# Edits to a minibinder for a DUF4143 domain-containing protein

The target is a DUF4143 domain-containing protein from Mycobacteriaceae.

Target sequence: MVVRVAVHGGPAAAAQQVVDCLDAQLYAWADERELQDQVAQRLASAFPVQREKSISQRDRPDFLVTAGDLVVAVEVKVAGARNTVLRQLGRYAAHDAVTAVVLASGRRTLLAGVPTMIHGKPIAVALLAGGL

Starting binder sequence: LIEKFEKLLQMQKEFVKKYGIKSKAINRFIRVLERTIKLLKEAEAEGDEKAARQLKQYILIVMLLVINRMKKEKPSPEIDEMRRMWEEIEREAQ

In silico complex, binder last:
Amino acid sequence: MVVRVAVHGGPAAAAQQVVDCLDAQLYAWADERELQDQVAQRLASAFPVQREKSISQRDRPDFLVTAGDLVVAVEVKVAGARNTVLRQLGRYAAHDAVTAVVLASGRRTLLAGVPTMIHGKPIAVALLAGGL
Amino acid sequence: LIEKFEKLLQMQKEFVKKYGIKSKAINRFIRVLERTIKLLKEAEAEGDEKAARQLKQYILIVMLLVINRMKKEKPSPEIDEMRRMWEEIEREAQ
Repeated sequence: MVVRVAVHGGPAAAAQQVVDCLDAQLYAWADERELQDQVAQRLASAFPVQREKSISQRDRPDFLVTAGDLVVAVEVKVAGARNTVLRQLGRYAAHDAVTAVVLASGRRTLLAGVPTMIHGKPIAVALLAGGL
Repeated sequence: LIEKFEKLLQMQKEFVKKYGIKSKAINRFIRVLERTIKLLKEAEAEGDEKAARQLKQYILIVMLLVINRMKKEKPSPEIDEMRRMWEEIEREAQ
């Protein structure tokens, strides 16, 4: 019998496990929805995932991923101003239910300069390779 | 397996020509498929099994995007035939 052990490395490790999962495949898209659908399938293969579940009146992350006992909010972006994206991630991180945040994008420039922490919670970035 | 990818790609190209599909996304994906199949041939010639596996899955993803977008442009029995062939290739690639 193989024993599955929950992850105990804390919020940063949970975020990294999500990033490692996303790194395991190449992605193809012409719009954000096509990319989100592929990310959903990839995440669901490894984790319990809630897609587009509201965590407040204003905030609805693309995904809430359960990694071990911890909840990681995942946001997929193909475009947008970095400051607008960071404010959105900050709102997710402010919720007690969210322990870490992952920003996933095919655009290196959107991921550059993202802080590693917001509201005391880690942010990790995932570069979604293959975006032709 | 590469022969089946090439056959499905040819079916997609012929569909575009037959129905005059003008979609920029479809045409871009077809160019991606041509390039990626060449990369798959190179990876297999080099014995790079990890790269070959990743490229096969990527080709399947792009081909399905093409099929879905062509269905929106022109629903037809040819779309169903392409989808069935895609499913056959997916099973063989696993």

All structures and binding outcomes here are computed predictions, not measurements.

## V62R + L65V

The starting binder is the first reference, the best design so far. On its helix 3, V62 grazes target A28, and L65 rests against target A28 and E34. Does V62R + L65V improve or worsen predicted binding?

Prediction: It worsens it, and the reference stands. The mutant cannot be placed reliably on the target. A bulky charge near A28 or a shorter side chain at 65 could be responsible.

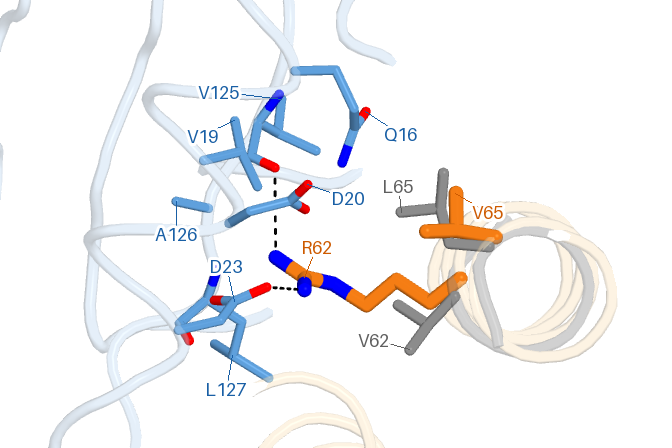
V62R + L65V near target D20, D23 and L127, with the old binder overlaid on the new pose, old side chains in gray, new ones in orange and target residues in blue. Here and below, any dashes link polar atoms that lie close in one sampled model; the text counts only contacts that most of the models share.

## T36A

Binder T36, on helix 2, has no consistent contact with the target. Is T36A bad news for predicted binding?

Prediction: No, it is good news: modelled binding rises, and this mutant becomes the reference. A36 brushes target L132, which binder R35 and Y58 now also contact. The smaller, nonpolar side chain may give this terminal leucine room to settle.

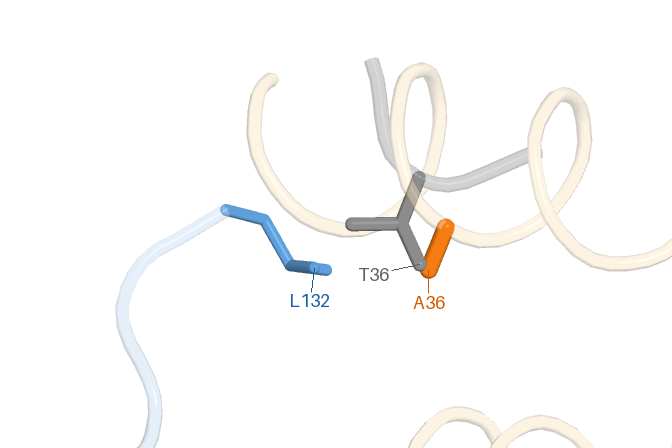
T36A beside target L132.

## F29Y + R35M

On binder helix 2, F29 lies against target W29 and A30, while R35 leans on target L132 and hydrogen-bonds to its backbone. Determine whether predicted binding rises after F29Y + R35M.

Prediction: No, it falls sharply, and no dependable pose emerges. Methionine cannot donate arginine's hydrogen bond, and tyrosine adds a hydroxyl to a nonpolar contact. Either could matter.

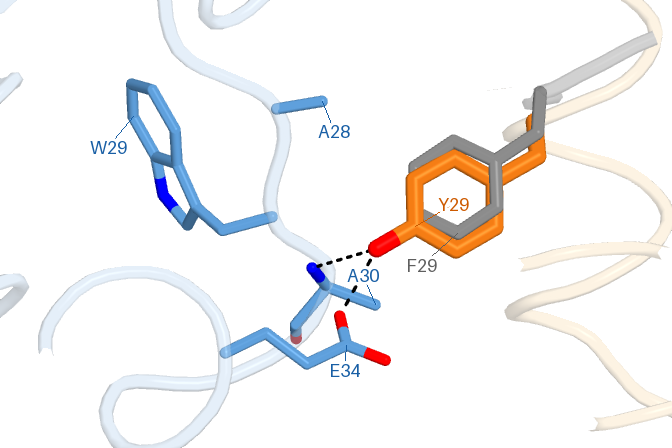
F29Y with target A28, W29, A30 and E34.

## F29N + R35H

Binder F29, which meets target W29 and A30, becomes asparagine, and R35, which holds target L132, becomes histidine. Does F29N + R35H have better predicted affinity than the reference?

Prediction: No, computed affinity is far poorer, and the binder's placement is uncertain. Asparagine probably supplies too little nonpolar surface, and histidine may not reach the L132 backbone.

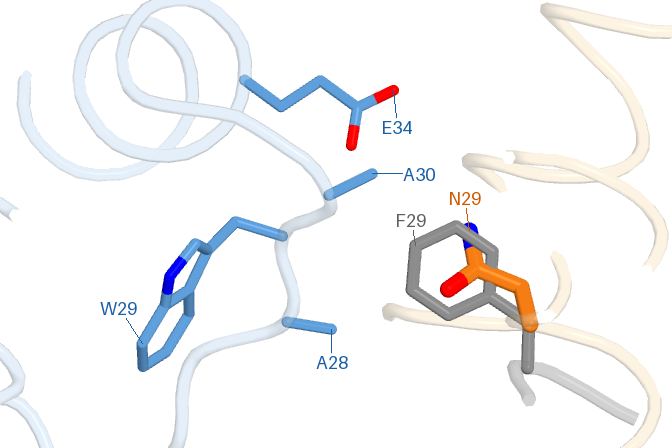
F29N with target A28, W29, A30 and E34.

## I61L + L65D

On binder helix 3, I61 contacts target Q38, and L65 contacts target A28 and E34. Evaluate I61L + L65D against the reference.

Prediction: It probably underperforms by a wide margin, with no well-defined complex. Aspartate would put a negative charge beside the acidic E34, a likely penalty, though the subtler change at 61 may contribute.

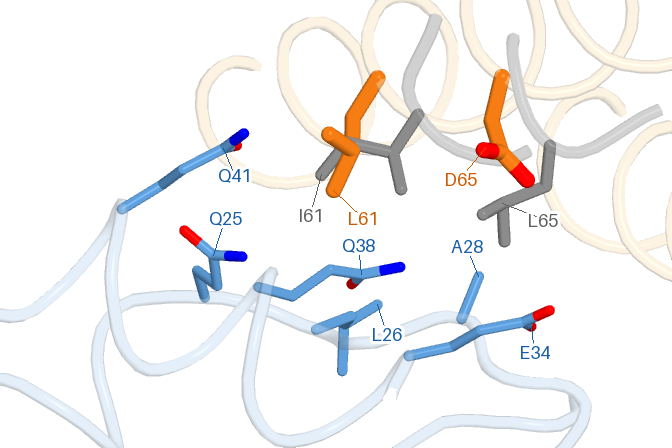
I61L + L65D with target Q25, A28, E34 and Q38.

## A25W + F29H

Binder A25 lightly touches target A30, and F29, one turn along helix 2, covers target W29 and A30. Does A25W + F29H retain, exceed or fall short of the reference's predicted binding?

Prediction: It falls far short, and its contacts cannot be assigned. Tryptophan may crowd the target loop, while histidine offers a smaller, more polar ring than phenylalanine.

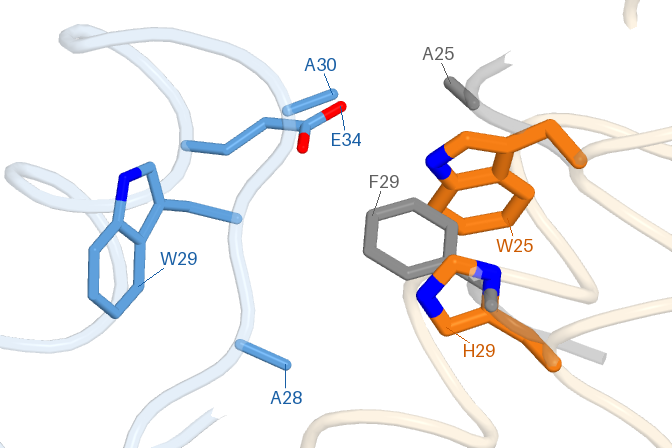
A25W + F29H with target A28, W29, A30 and E34.

## L65I + R69M

Binder L65 sits against target A28 and E34, and R69, further along helix 3, forms salt bridges with target D31 and E34. Does L65I + R69M improve or worsen predicted binding?

Prediction: It worsens it greatly, leaving no trustworthy pose. Methionine is a poor partner for carboxylates, and isoleucine, which branches nearer the backbone, may fit leucine's space badly.

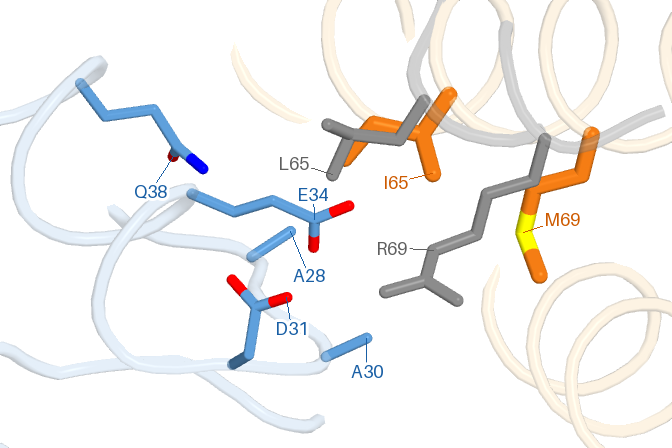
L65I + R69M with target A28, D31 and E34.

## Y58W

On binder helix 3, Y58 nestles among target L26, Y27, A28 and L132 and hydrogen-bonds to the backbone of target G130. Is Y58W bad news for predicted binding?

Prediction: Yes, modelled binding suffers badly, and the pose becomes unreliable. Tyrosine appears to bridge two target loop segments. Tryptophan is also aromatic, but its larger shape and missing hydroxyl probably spoil that fit.

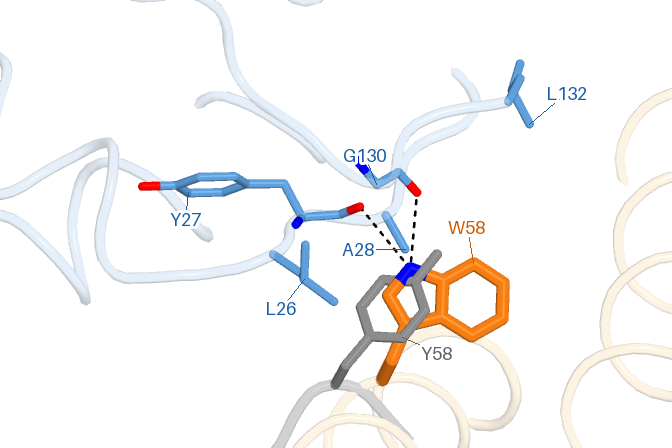
Y58W with target L26, Y27, A28, G130 and L132.

## A36W + Y58I

Binder A36 just reaches target L132, while Y58 spans target L26 to A28, G130 and L132. Determine whether predicted binding rises after A36W + Y58I.

Prediction: No, it drops steeply, with no clear binding arrangement. Isoleucine lacks both the ring and the hydroxyl, and tryptophan may take up space that L132 needs.

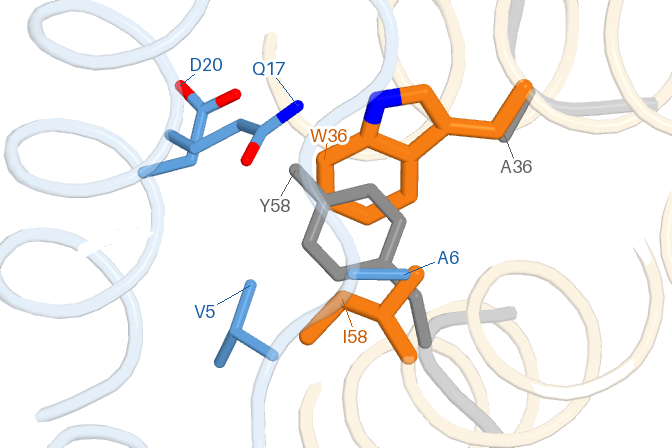
A36W + Y58I, with the old binder overlaid on the new pose, near target V5, A6, Q17 and D20.

## L55V + L65F

On binder helix 3, L55 makes no lasting target contact, whereas L65 meets target A28 and E34. Does L55V + L65F have better predicted affinity than the reference?

Prediction: No, expected affinity is much poorer, and the complex is ill-defined. A rigid ring may not fit at 65. Valine, which favors helices less than leucine, could also unsettle the binder itself.

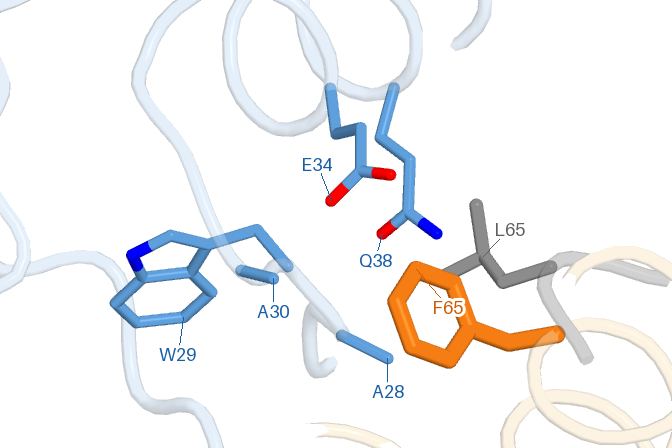
L65F with target A28, W29, E34 and Q38.

## Y58V + R69N

Binder Y58 links the target's L26 to A28 stretch with G130 and L132, and R69 pairs with target D31 and E34. Evaluate Y58V + R69N against the reference.

Prediction: It probably underperforms heavily, and it has no convincing pose. Both replacements are much shorter, so the tyrosine's broad contact is likely lost along with the salt bridges.

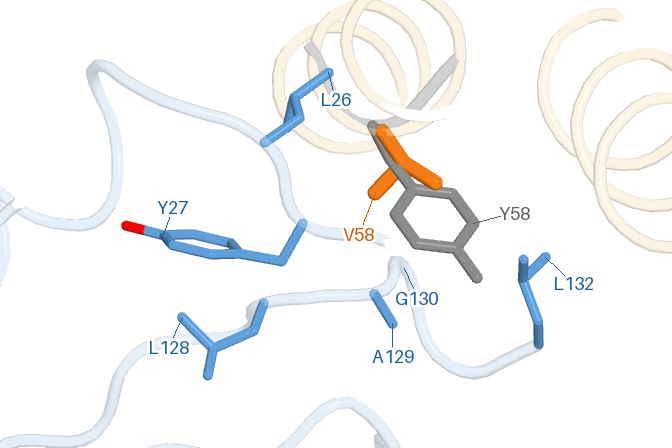
Y58V, with the old binder overlaid on the new pose, near target L26, Y27, G130 and L132.

## F29L

Binder F29, the helix 2 partner of target W29 and A30, is edited alone. Does F29L retain, exceed or fall short of the reference's predicted binding?

Prediction: It falls far short, and the binder finds no settled position. Leucine is hydrophobic too, so shape seems to matter. Together with the tyrosine, asparagine and histidine mutants, this suggests a preference for a flat, wholly nonpolar ring.

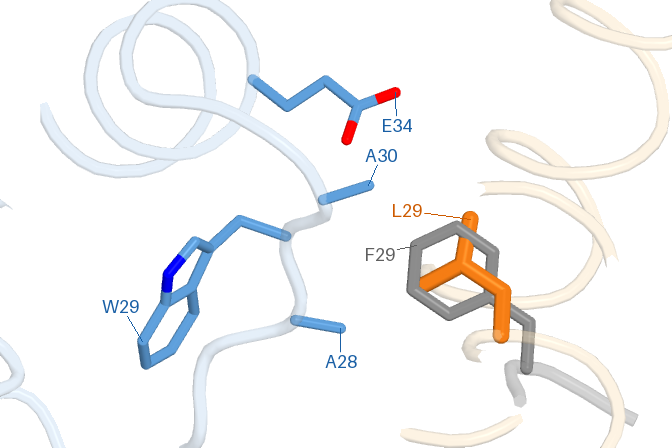
F29L with target A28, W29, A30 and E34.

## L65Y

Binder L65, lying against target A28 and E34, becomes tyrosine. Does L65Y improve or worsen predicted binding?

Prediction: It worsens it severely, and no reliable contacts can be read. This edit alone accounts for the loss. As with phenylalanine, the ring is probably too large for the site.

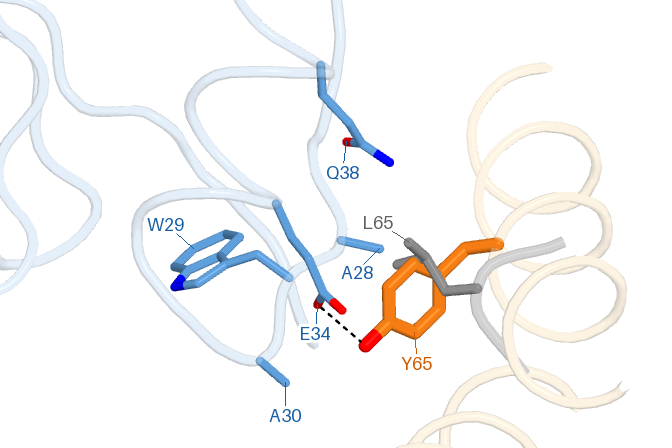
L65Y with target A28, W29, E34 and Q38.

## Q54L + R69H

Toward opposite ends of binder helix 3, Q54 skims target A24 and Q25, and R69 makes salt bridges with target D31 and E34. Is Q54L + R69H bad news for predicted binding?

Prediction: No, modelled binding rises, and both edits join T36A in the reference. L54 keeps the light contacts and adds one with target L26. H69 rests on E34 and hydrogen-bonds to it, so the salt bridges appear dispensable here. The gain could come from nonpolar surface at 54, a compact polar ring at 69, or both.

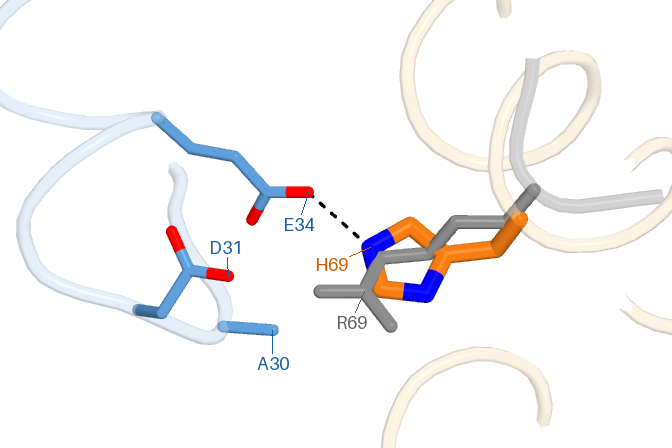
R69H with target A30, D31 and E34.

## L54M + H69N

Binder L54 grazes target A24, Q25 and L26, while H69 lies against target E34 and shares a hydrogen bond with it. Determine whether predicted binding rises after L54M + H69N.

Prediction: No, it falls a long way. M54 settles against L26 alone, and N69 keeps the hydrogen bond but loses the packing. The missing ring may matter, but these modest contact changes do not fully explain so large a drop.

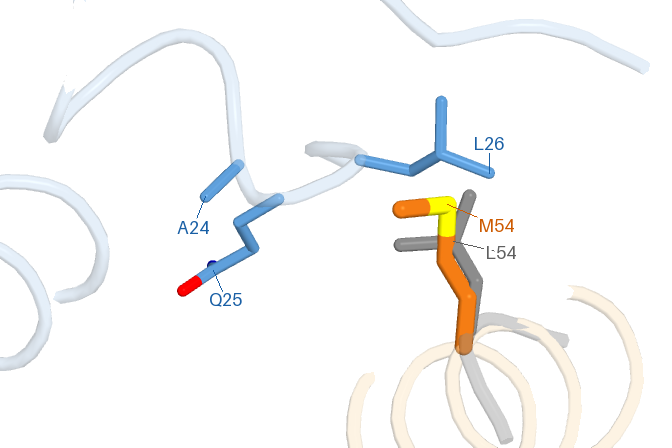
L54M with target A24, Q25 and L26.

## V32L + L65E

Binder V32, on helix 2, has only a glancing contact with target L132, and L65 adjoins target A28 and E34. Does V32L + L65E have better predicted affinity than the reference?

Prediction: No, computed affinity is far poorer, and the pose is uncertain. Repulsion between the new glutamate and E34 is plausible, as with aspartate, although added bulk at 32 cannot be ruled out.

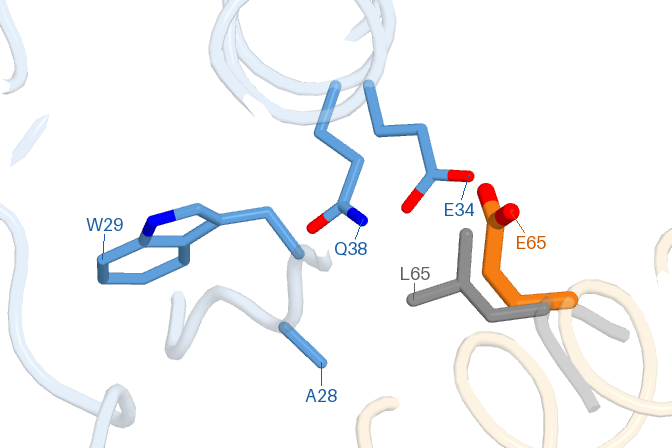
L65E with target A28, W29, E34 and Q38.

## V32N + Q57N

Binder V32 brushes target L132, and Q57, on helix 3, presses against target Q25. Evaluate V32N + Q57N against the reference.

Prediction: It probably outperforms the reference, and both edits are kept. N32 lightly touches target G130 and L132, while N57 makes only faint contact with Q25. An amide at 32 may suit the exposed backbone near the target chain's end, but the contacts offer no clear explanation, and neither edit is tested alone.

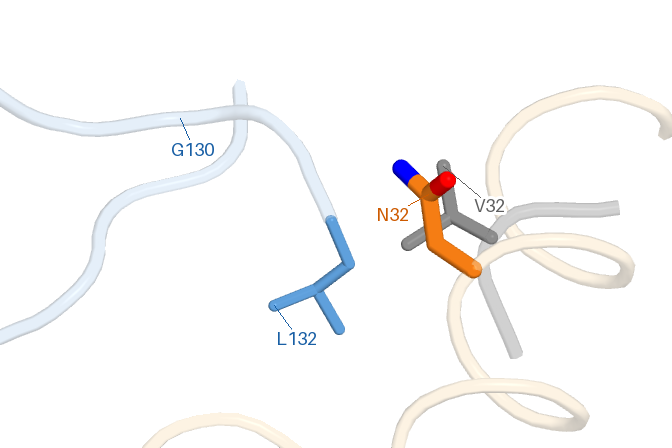
V32N with target G130 and L132.

## L65W + H69R

Binder L65 contacts target A28 and E34, and H69 both leans on and hydrogen-bonds to E34. Does L65W + H69R retain, exceed or fall short of the reference's predicted binding?

Prediction: It falls far short, with no dependable pose, and neither edit is kept. Arginine at 69 is accommodated in earlier references, so the bulky tryptophan is the likelier cause.

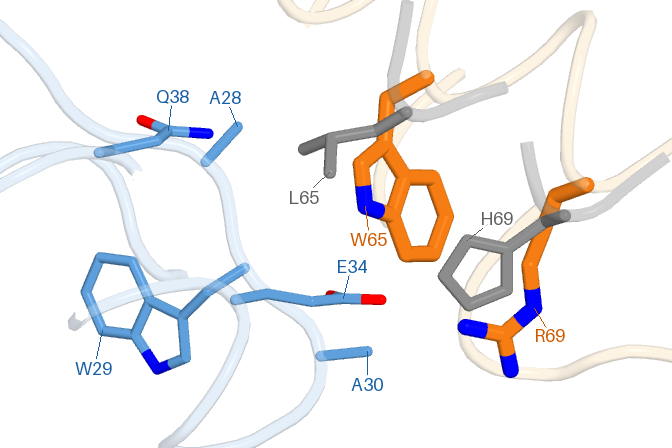
L65W + H69R with target A28, W29, A30, E34 and Q38.

## The best design and what the target favors

The best design is T36A + Q54L + R69H + V32N + Q57N, which is predicted to bind far better than the start and has a confidently modelled interface.

Final binder sequence: LIEKFEKLLQMQKEFVKKYGIKSKAINRFIRNLERAIKLLKEAEAEGDEKAARLLKNYILIVMLLVINHMKKEKPSPEIDEMRRMWEEIEREAQ

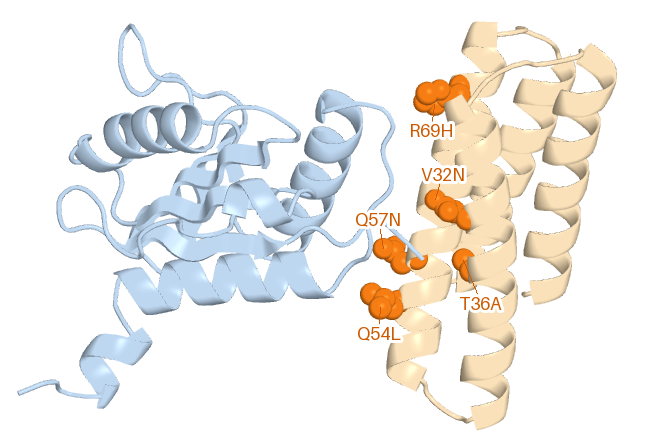
The whole final complex, with the target in pale blue, the binder in pale orange and side chains that differ from the start as orange spheres.

The predictions favor three binder anchors, each supported by a single-edit mutant. F29 lays a nonpolar ring on target W29 and A30. Y58 joins the target's L26 to A28 stretch to L132. L65 fits against target A28 and E34, where a medium-sized aliphatic side chain seems best, and every mutant that replaces it fares worse.

Around these, binder R28 hydrogen-bonds to the backbone of target W29, R35 and L39 contact target L132, and I61 meets target Q25 and Q38. The predictions also favor a small alanine at 36. Two further preferences are supported only as pairs: leucine at 54 against target Q25 and L26 with histidine at 69 against target E34, and asparagines at both 32 and 57.

The predictions argue against swapping the rings at 29 or 58, even for similar side chains, and against aromatic bulk at 65. Less directly, since these edits come with others, they disfavor an acid at 65 beside target E34, methionine or asparagine at 69, and the loss of arginine at 35.